# Substitutions in an antibody Fv designed against acylphosphatase

The target is acylphosphatase from Anaerotruncus.

Target sequence: MQKIRWYVLVSGRVQDVGFRFFSRCLALLGGLTGWVRNRPDGRVELEIQGPQDRVNTFLRRMKKGTRRVQVETVETEPRETLPNEKHFIVRYDDI

Starting Fv, with heavy (HC) and light (LC) chains each numbered sequentially: VH: EVQLVESGGGLVQPGGSLRLSCAASGFTFSLFDMHWVRQAPGKGLEWVSAILGADGKTYYADSVKGRFTISRDNSKNTLYLQMNSLRAEDTAVYYCARFLFVGKLLGSNGNVWGQGTLVTVSS VL: DIQMTQSPSSLSASVGDRVTITCQASQDIEDELNWYQQKPGKAPKLLIYDAKKLETGVPSRFSGSGSGTDFTFTISSLQPEDIATYYCQQYYDYPYTFGQGTKVEIK

Folding the sequences together gives this model.
Amino acid sequence: MQKIRWYVLVSGRVQDVGFRFFSRCLALLGGLTGWVRNRPDGRVELEIQGPQDRVNTFLRRMKKGTRRVQVETVETEPRETLPNEKHFIVRYDDI
Amino acid sequence: EVQLVESGGGLVQPGGSLRLSCAASGFTFSLFDMHWVRQAPGKGLEWVSAILGADGKTYYADSVKGRFTISRDNSKNTLYLQMNSLRAEDTAVYYCARFLFVGKLLGSNGNVWGQGTLVTVSS
Amino acid sequence: DIQMTQSPSSLSASVGDRVTITCQASQDIEDELNWYQQKPGKAPKLLIYDAKKLETGVPSRFSGSGSGTDFTFTISSLQPEDIATYYCQQYYDYPYTFGQGTKVEIK
């Protein structure tokens, strides 16, 4: 099964509103791997990897947000896949 | 610079065949879904076909199913459209396009079109 | 298939006028709708994506609104360079489909 990988940069009301947990839940439902973290500039960045149809579902659902998560922009960039990635990891700021 | 350049258009008789090519440059072709869109002279835009980047799954408009075949050669960065059993109503400018599914590309426009190639189906 | 019904088919307006074009989908497409501008002899240019969002470099006089089945494209103050044909296009499901187009002219 061929996999794709995207870097994703998300703006809006997306920090301190449960976005990273929301992303992890979506990734687990799709069997997807990658990581998510807050940026110092208020945006959230992530990488998501898996079958194209499942990654596309992740992105469509992610842009809808939740009551607290309000996604304004989604910017993407393709990345090379990682053959041994098994998990979707939430990364936290240490500041 | 991202570019899409179509070729292979021309004059063909009804019932004939033609293969269009689209040369892609300036991006990692294999990672993107690719599309054909056509426009008959003086008419609107009509989506024709798509091929997905990862699994190569294909989709067709009903007007072309069974007659047209989309394909790609990732080693040559080239998209193809094989057109068989051509009809007069297939006369159009054919555009190659890269469309994004969601959002936009970081640092660039995600939606890229070629300049088109004319196919004329006429006796 | 999802049918996209666009209206009007053509319009004439004066420079500075507000111009409104509508697009109706035959089923719920959420916000997965593009608006394109096409000038004669050119490939279409994306103006609005996700129903409401402005593409990079597009002037702010262009806007979009709506969700579900009913969508609106607006030029807040028509300029001479806005003479073109405008298309909506859904990307919710295959086959992708376009509206019939709206030709915009200056009086």

All structures and binding outcomes here are computational predictions, not measurements.

## CDR-H2, CDR-H3 and CDR-L1

Step 1 combines HC L52R, A54L and L105Q with LC D31L, and the effect on predicted binding is strongly detrimental. In the parent sequence, HC Leu52 and Ala54 rest against target Gln52, and LC Asp31 forms a salt bridge with target Lys63, which leucine cannot do. The variant has no reliable placement on the target, and the four substitutions cannot be judged separately.

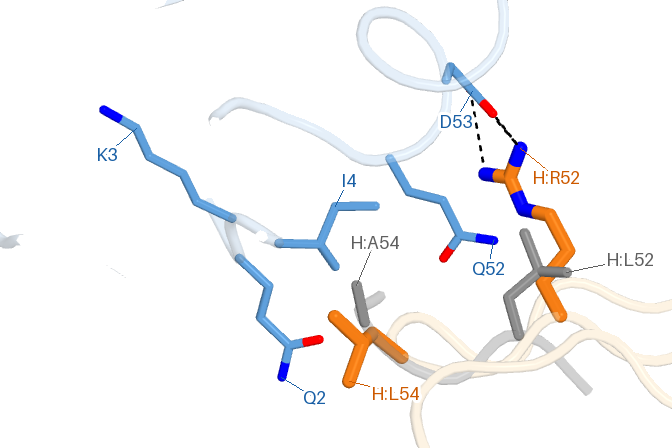
HC A54L and L52R near target Gln2, Ile4, Gln52 and Asp53, with old side chains gray, new ones orange and target residues blue. Only one of the repeated predictions is pictured each time, with dashes for its possible hydrogen bonds; the text follows the consensus of the predictions, so the two can differ.

Step 2 is HC L105H, and as far as predicted binding goes, it is very harmful. The leucine only grazes target Trp6 and Thr76, yet histidine leaves the complex uncertain. Such light contacts do not explain the loss; perhaps the leucine supports the shape of CDR-H3.

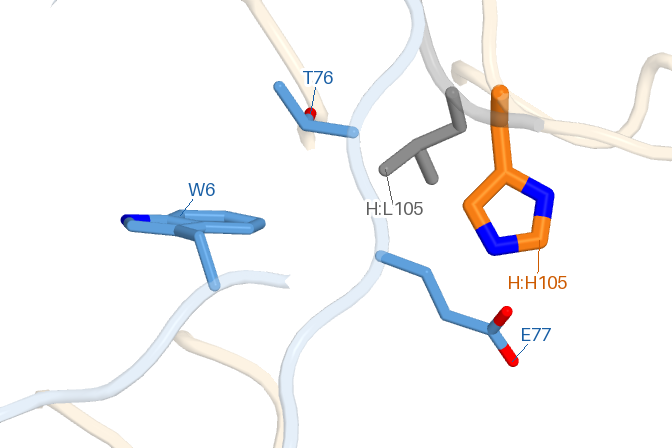
HC L105H beside target Trp6, Thr76 and Glu77.

In step 3, the variant with HC D33Q, L52T, K104N and L106Y is predicted to perform far worse than the parent sequence. In the parent, HC Asp33 and Leu52 engage target Gln52. HC Lys104 makes backbone hydrogen bonds with target Val74 and Thr76, while HC Leu106 makes one with Thr76 and lies against target Tyr7, Glu75 and Glu77. Both patches change together, and no dependable structure shows which matters more.

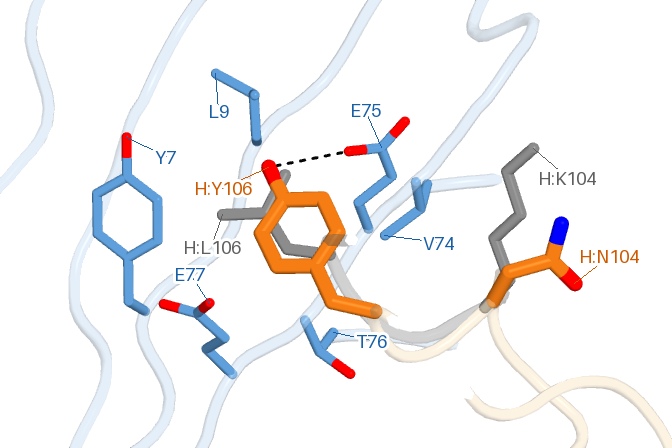
HC L106Y and K104N with target Tyr7, Leu9 and Val74 through Glu77.

In step 4, HC V102F shows essentially unchanged predicted binding. Valine touches target Leu59, and phenylalanine also reaches target Trp6, Asn56 and Thr76. Neighboring CDR-H3 residues gain contacts too, but LC Asp31 and Glu32 lose their salt bridges to target Lys63, and LC Tyr92 loses its hydrogen bond to target Arg60. The gains and losses plausibly cancel, and valine stays.

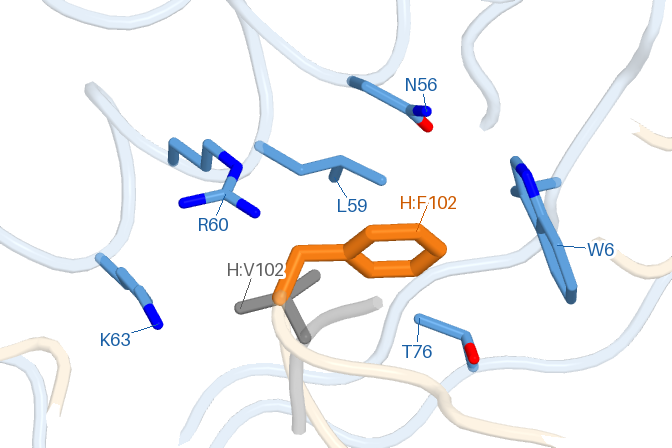
HC V102F among target Trp6, Asn56, Leu59, Arg60, Lys63 and Thr76.

Step 5 makes HC K104V, whose effect on modelled binding is severely detrimental. The lysine pairs its backbone with target Val74 and Thr76 and leans on target Glu75, whereas the variant cannot be placed with confidence. Valine has the same backbone groups, so the problem may be its short, branched shape or the missing positive charge.

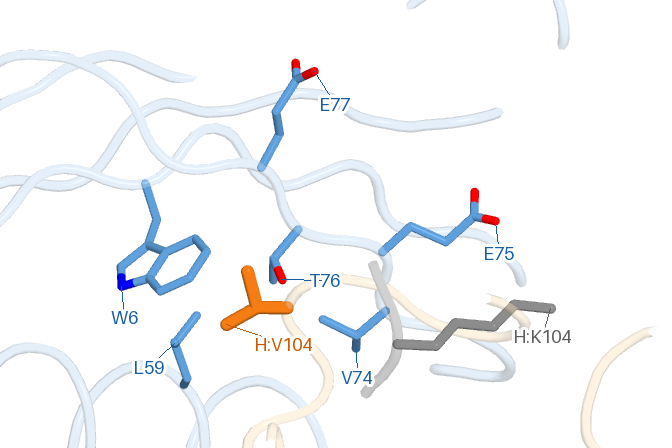
HC K104V overlaid on the earlier design's pose, near target Trp6, Leu59 and Val74 through Glu77.

Step 6 is LC E30Q, which is neutral as far as predicted binding goes. The glutamate's salt bridge with target Lys64 disappears, and glutamine merely brushes target Arg60. That bridge seems dispensable, as charge pairs competing with water often are. The starting design remains the parent sequence.

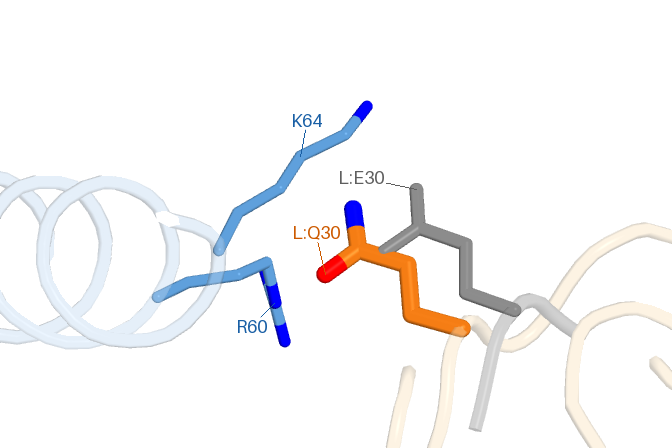
LC E30Q beside target Arg60 and Lys64.

## CDR-H2 and the surrounding loops

In step 7, the variant with HC G53P and A54G plus LC K53H and Y96R is predicted to perform better than the parent sequence. HC Gly54 gives up alanine's hydrogen bond and packing with target Gln52, and HC Pro53 only skims target Ile4 and Gln52. LC His53 keeps the hydrogen bond to the backbone of target Glu72, while LC position 96 has no lasting target contact either way.

Elsewhere, HC Leu31 gains target Arg79, HC Leu100 replaces HC Phe32 against target Trp6, and LC Glu32 loses its bridge to target Lys63. Proline followed by glycine favors a turn and may reshape CDR-H2, but no substitution is isolated. All four are carried forward.

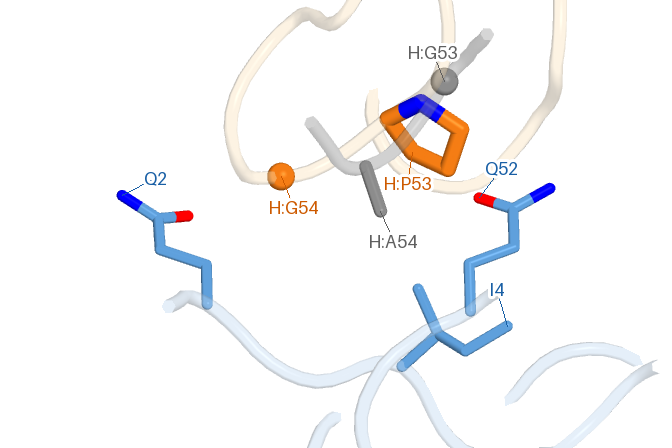
HC A54G and G53P near target Gln2, Ile4 and Gln52.

In step 8, HC L52E with K104V shows much poorer predicted binding. The old residues contact target Gln52 and the Val74–Thr76 backbone, respectively; the new contacts cannot be read reliably. Step 5 suggests that K104V could suffice for the loss, though a glutamate near target Asp53 might also be repelled.

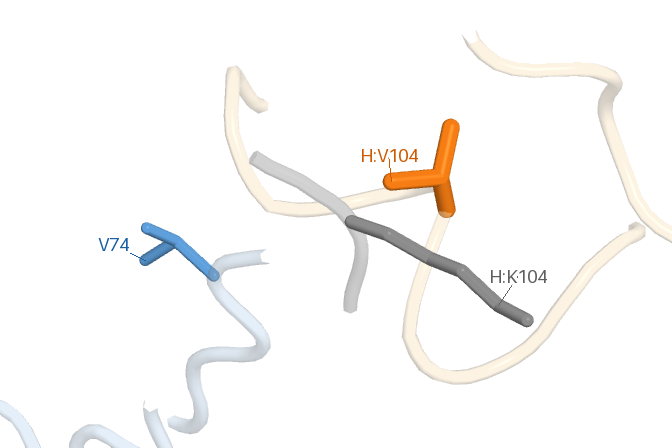
HC K104V superimposed on the earlier design's pose, beside target Val74.

Step 9 makes HC L31M, with a neutral effect on computed binding. Leucine sits against target Pro78 and Arg79, while methionine keeps Pro78 and trades Arg79 for target Ile4. Other contacts shuffle, with HC Phe32 taking target Trp6 back from HC Leu100. Either hydrophobic side chain appears to suit this spot, and leucine stays.

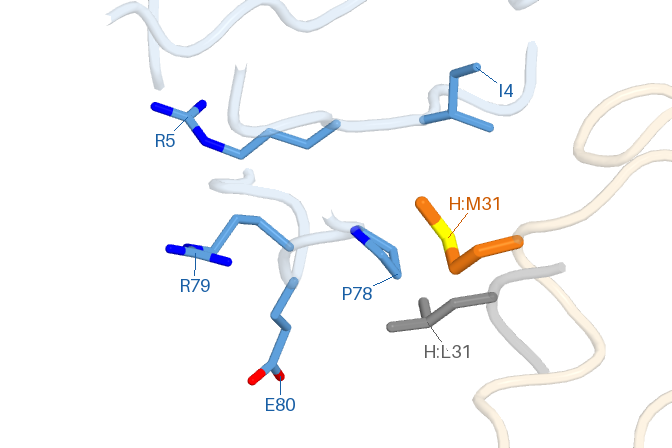
HC L31M with target Ile4, Arg5, Pro78, Arg79 and Glu80.

Step 10 pairs HC S108G with LC Y91L, and for predicted binding the pair is beneficial. HC position 108 has no persistent target contact, and LC position 91 only grazes target Arg60, before and after. LC Glu30 even loses its packing against target Lys64, so the contacts do not explain the gain. The loops may settle better within the Fv. Both substitutions join the parent sequence.

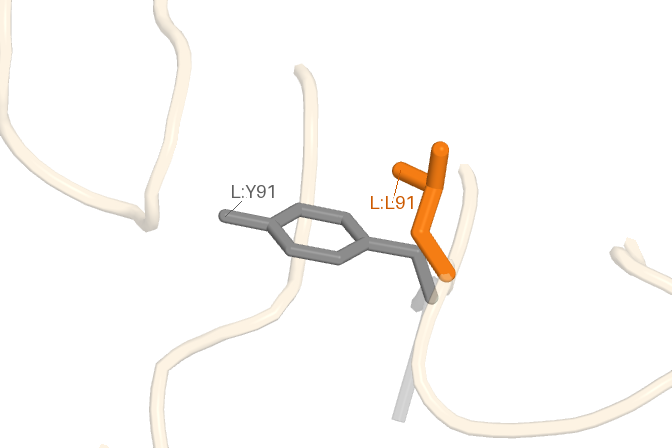
LC Y91L, with no target residue close enough to be drawn.

## Around the target's helix and the Val74–Thr76 strand

In step 11, the variant with HC G54L and LC E30Y, D31Y and E32Q is expected to perform far worse than the parent sequence. LC Asp31 and Glu32 form salt bridges with target Lys63 and Arg60 in the parent, and the variant yields no trustworthy complex. Removing the acidic patch opposite these basic residues is a likely cause, although added bulk at HC position 54 may contribute.

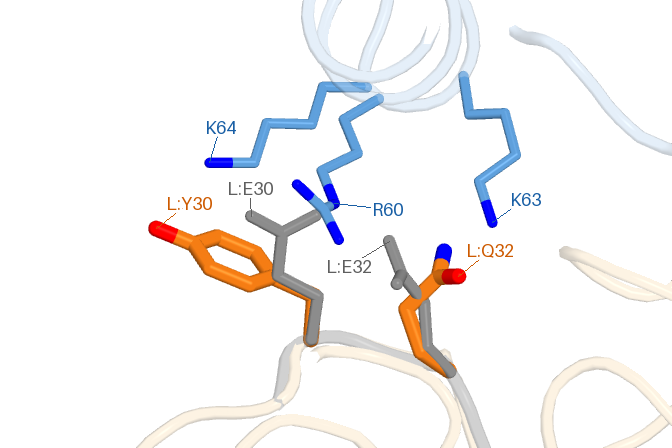
LC E32Q and E30Y overlaid on the earlier design's pose, facing target Arg60, Lys63 and Lys64.

In step 12, HC L52R alone shows much better predicted binding. Arginine preserves leucine's packing against target Gln52 and adds a salt bridge with target Asp53. Its aliphatic stem apparently does the old job while its charged tip reaches a new partner, and it is carried forward. The same substitution appears in step 1, where its companions or the earlier background presumably mask its value.

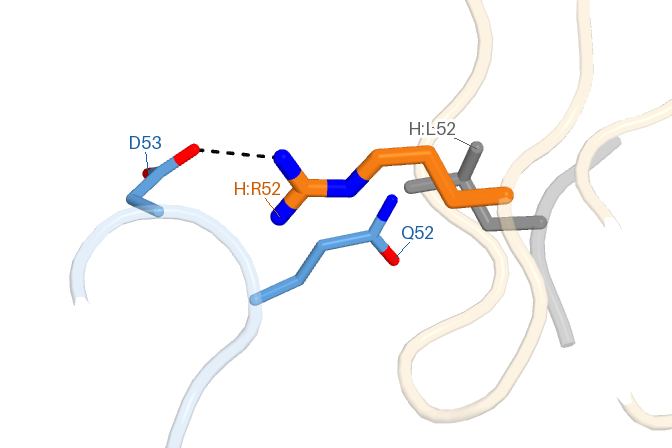
HC L52R beside target Gln52 and Asp53.

Step 13 makes HC K104R, and its effect on predicted binding is neutral. Arginine keeps the backbone pairing with target Val74 and Thr76 and adds packing and a salt bridge with target Glu75, to no evident benefit. Taken with the valine result, this suggests that a long, positive side chain suits the position. Lysine stays.

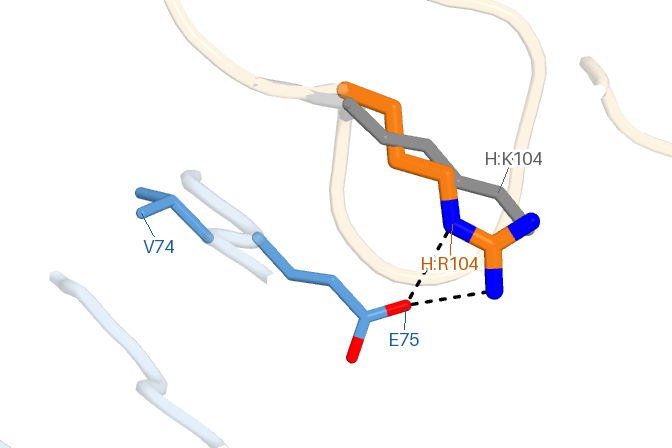
HC K104R beside target Val74 and Glu75.

Step 14 combines two reversions, HC R52L and LC H53K, and for modelled binding they are strongly detrimental. HC Leu52 still touches target Gln52 but cannot bridge to target Asp53, whereas LC Lys53 retains the hydrogen bond to target Glu72. Together with step 12, that points to the lost salt bridge as the likely cause. The parent sequence stands.

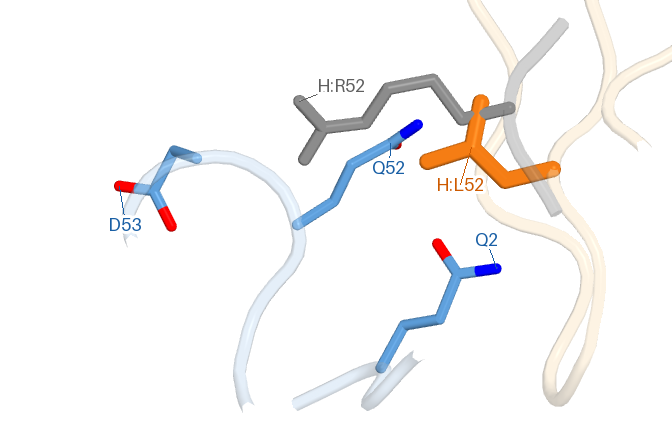
HC R52L near target Gln2, Gln52 and Asp53.

In step 15, the LC E30D variant is predicted to perform on par with the parent sequence. Glutamate here rests against target Arg60, while aspartate forms a salt bridge with target Lys64; HC Asp55 also loses contact with target Gln2. As in step 6, the Lys64 bridge seems to count for little, and glutamate stays.

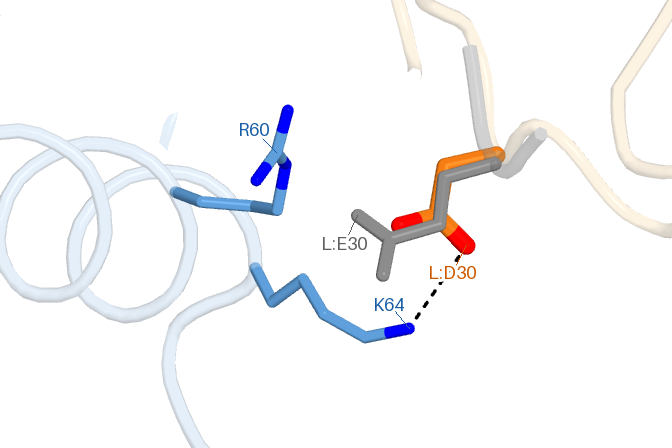
LC E30D with target Arg60 and Lys64.

## The target's N-terminus and neighboring strands

In step 16, HC G54L with G103L shows much poorer predicted binding. Both glycines hardly touch the target. HC Leu54 now meets target Gln2 and Ile4, with a backbone hydrogen bond to Gln2, and HC Leu103 lies against target Val74 and Thr76. Meanwhile HC Leu31 loses target Arg79 and HC Leu100 cedes target Trp6 to HC Phe32. Glycine allows backbone angles that leucine disfavors, so strain in either loop may outweigh the new packing. Neither substitution is kept.

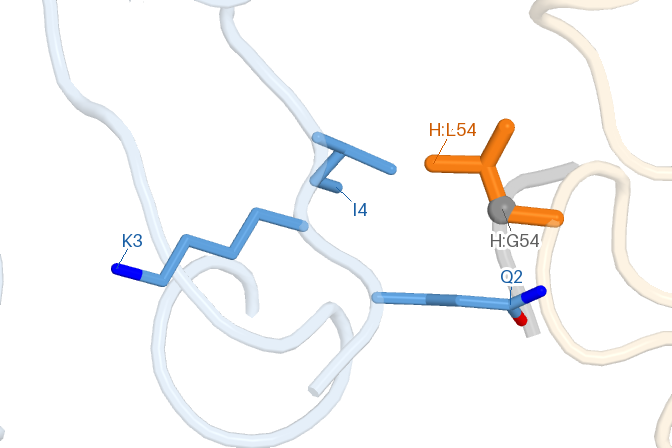
HC G54L beside target Gln2, Lys3 and Ile4.

Step 17 pairs HC F32V with D55H, and the effect on predicted binding is highly unfavorable. In the parent sequence, HC Phe32 covers target Pro78 and HC Asp55 touches target Gln2; the variant's placement is uncertain. Aromatic rings stack well on proline, which valine may fail to match, but the two substitutions are not separated. Both are dropped.

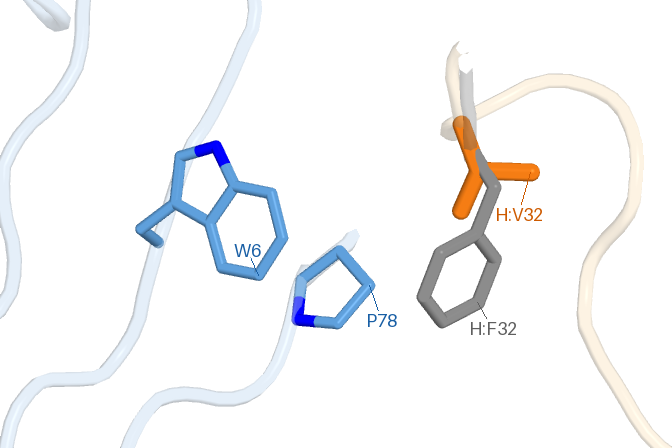
HC F32V superimposed on the earlier design's pose, near target Trp6 and Pro78.

## The interface as a whole

The best design is the one from step 12, predicted to bind far better than the start. It carries HC L52R, G53P, A54G and S108G, with LC K53H, Y91L and Y96R.

Final sequence: VH: EVQLVESGGGLVQPGGSLRLSCAASGFTFSLFDMHWVRQAPGKGLEWVSAIRPGDGKTYYADSVKGRFTISRDNSKNTLYLQMNSLRAEDTAVYYCARFLFVGKLLGGNGNVWGQGTLVTVSS VL: DIQMTQSPSSLSASVGDRVTITCQASQDIEDELNWYQQKPGKAPKLLIYDAKHLETGVPSRFSGSGSGTDFTFTISSLQPEDIATYYCQQLYDYPRTFGQGTKVEIK

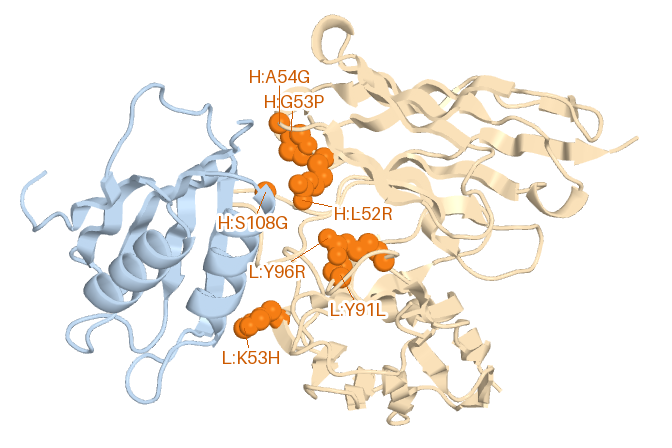
The whole final complex, with the target pale blue, the binder pale orange and side chains that differ from the start as orange spheres.

Along the target's helix, the predictions favor complementary charge. The clearest preference is arginine at HC 52, reaching target Asp53 while it and HC Asp33 hold target Gln52. Farther along, acidic LC Asp31, Glu32 and Asp50 meet target Arg60 and Lys63. LC position 30 tolerates glutamate, aspartate or glutamine.

On the target's strands, the favored designs pair the CDR-H3 backbone with target Val74 and Thr76, using lysine or arginine at HC 104 and leucines at HC 105 and 106. Hydrophobic HC Leu31 and Phe32 cover target Pro78, and HC Leu100 covers target Trp6. The substitutions from steps 7 and 10 are supported only as groups.

The predictions argue against valine at HC 104 and histidine at HC 105. Less directly, because the evidence comes from combinations, they disfavor stripping the acids from CDR-L1, shrinking HC Phe32, or replacing the glycines at HC 54 and 103 with leucine. Extra contacts alone do not reliably improve predicted binding, so check what each substitution costs elsewhere in the interface.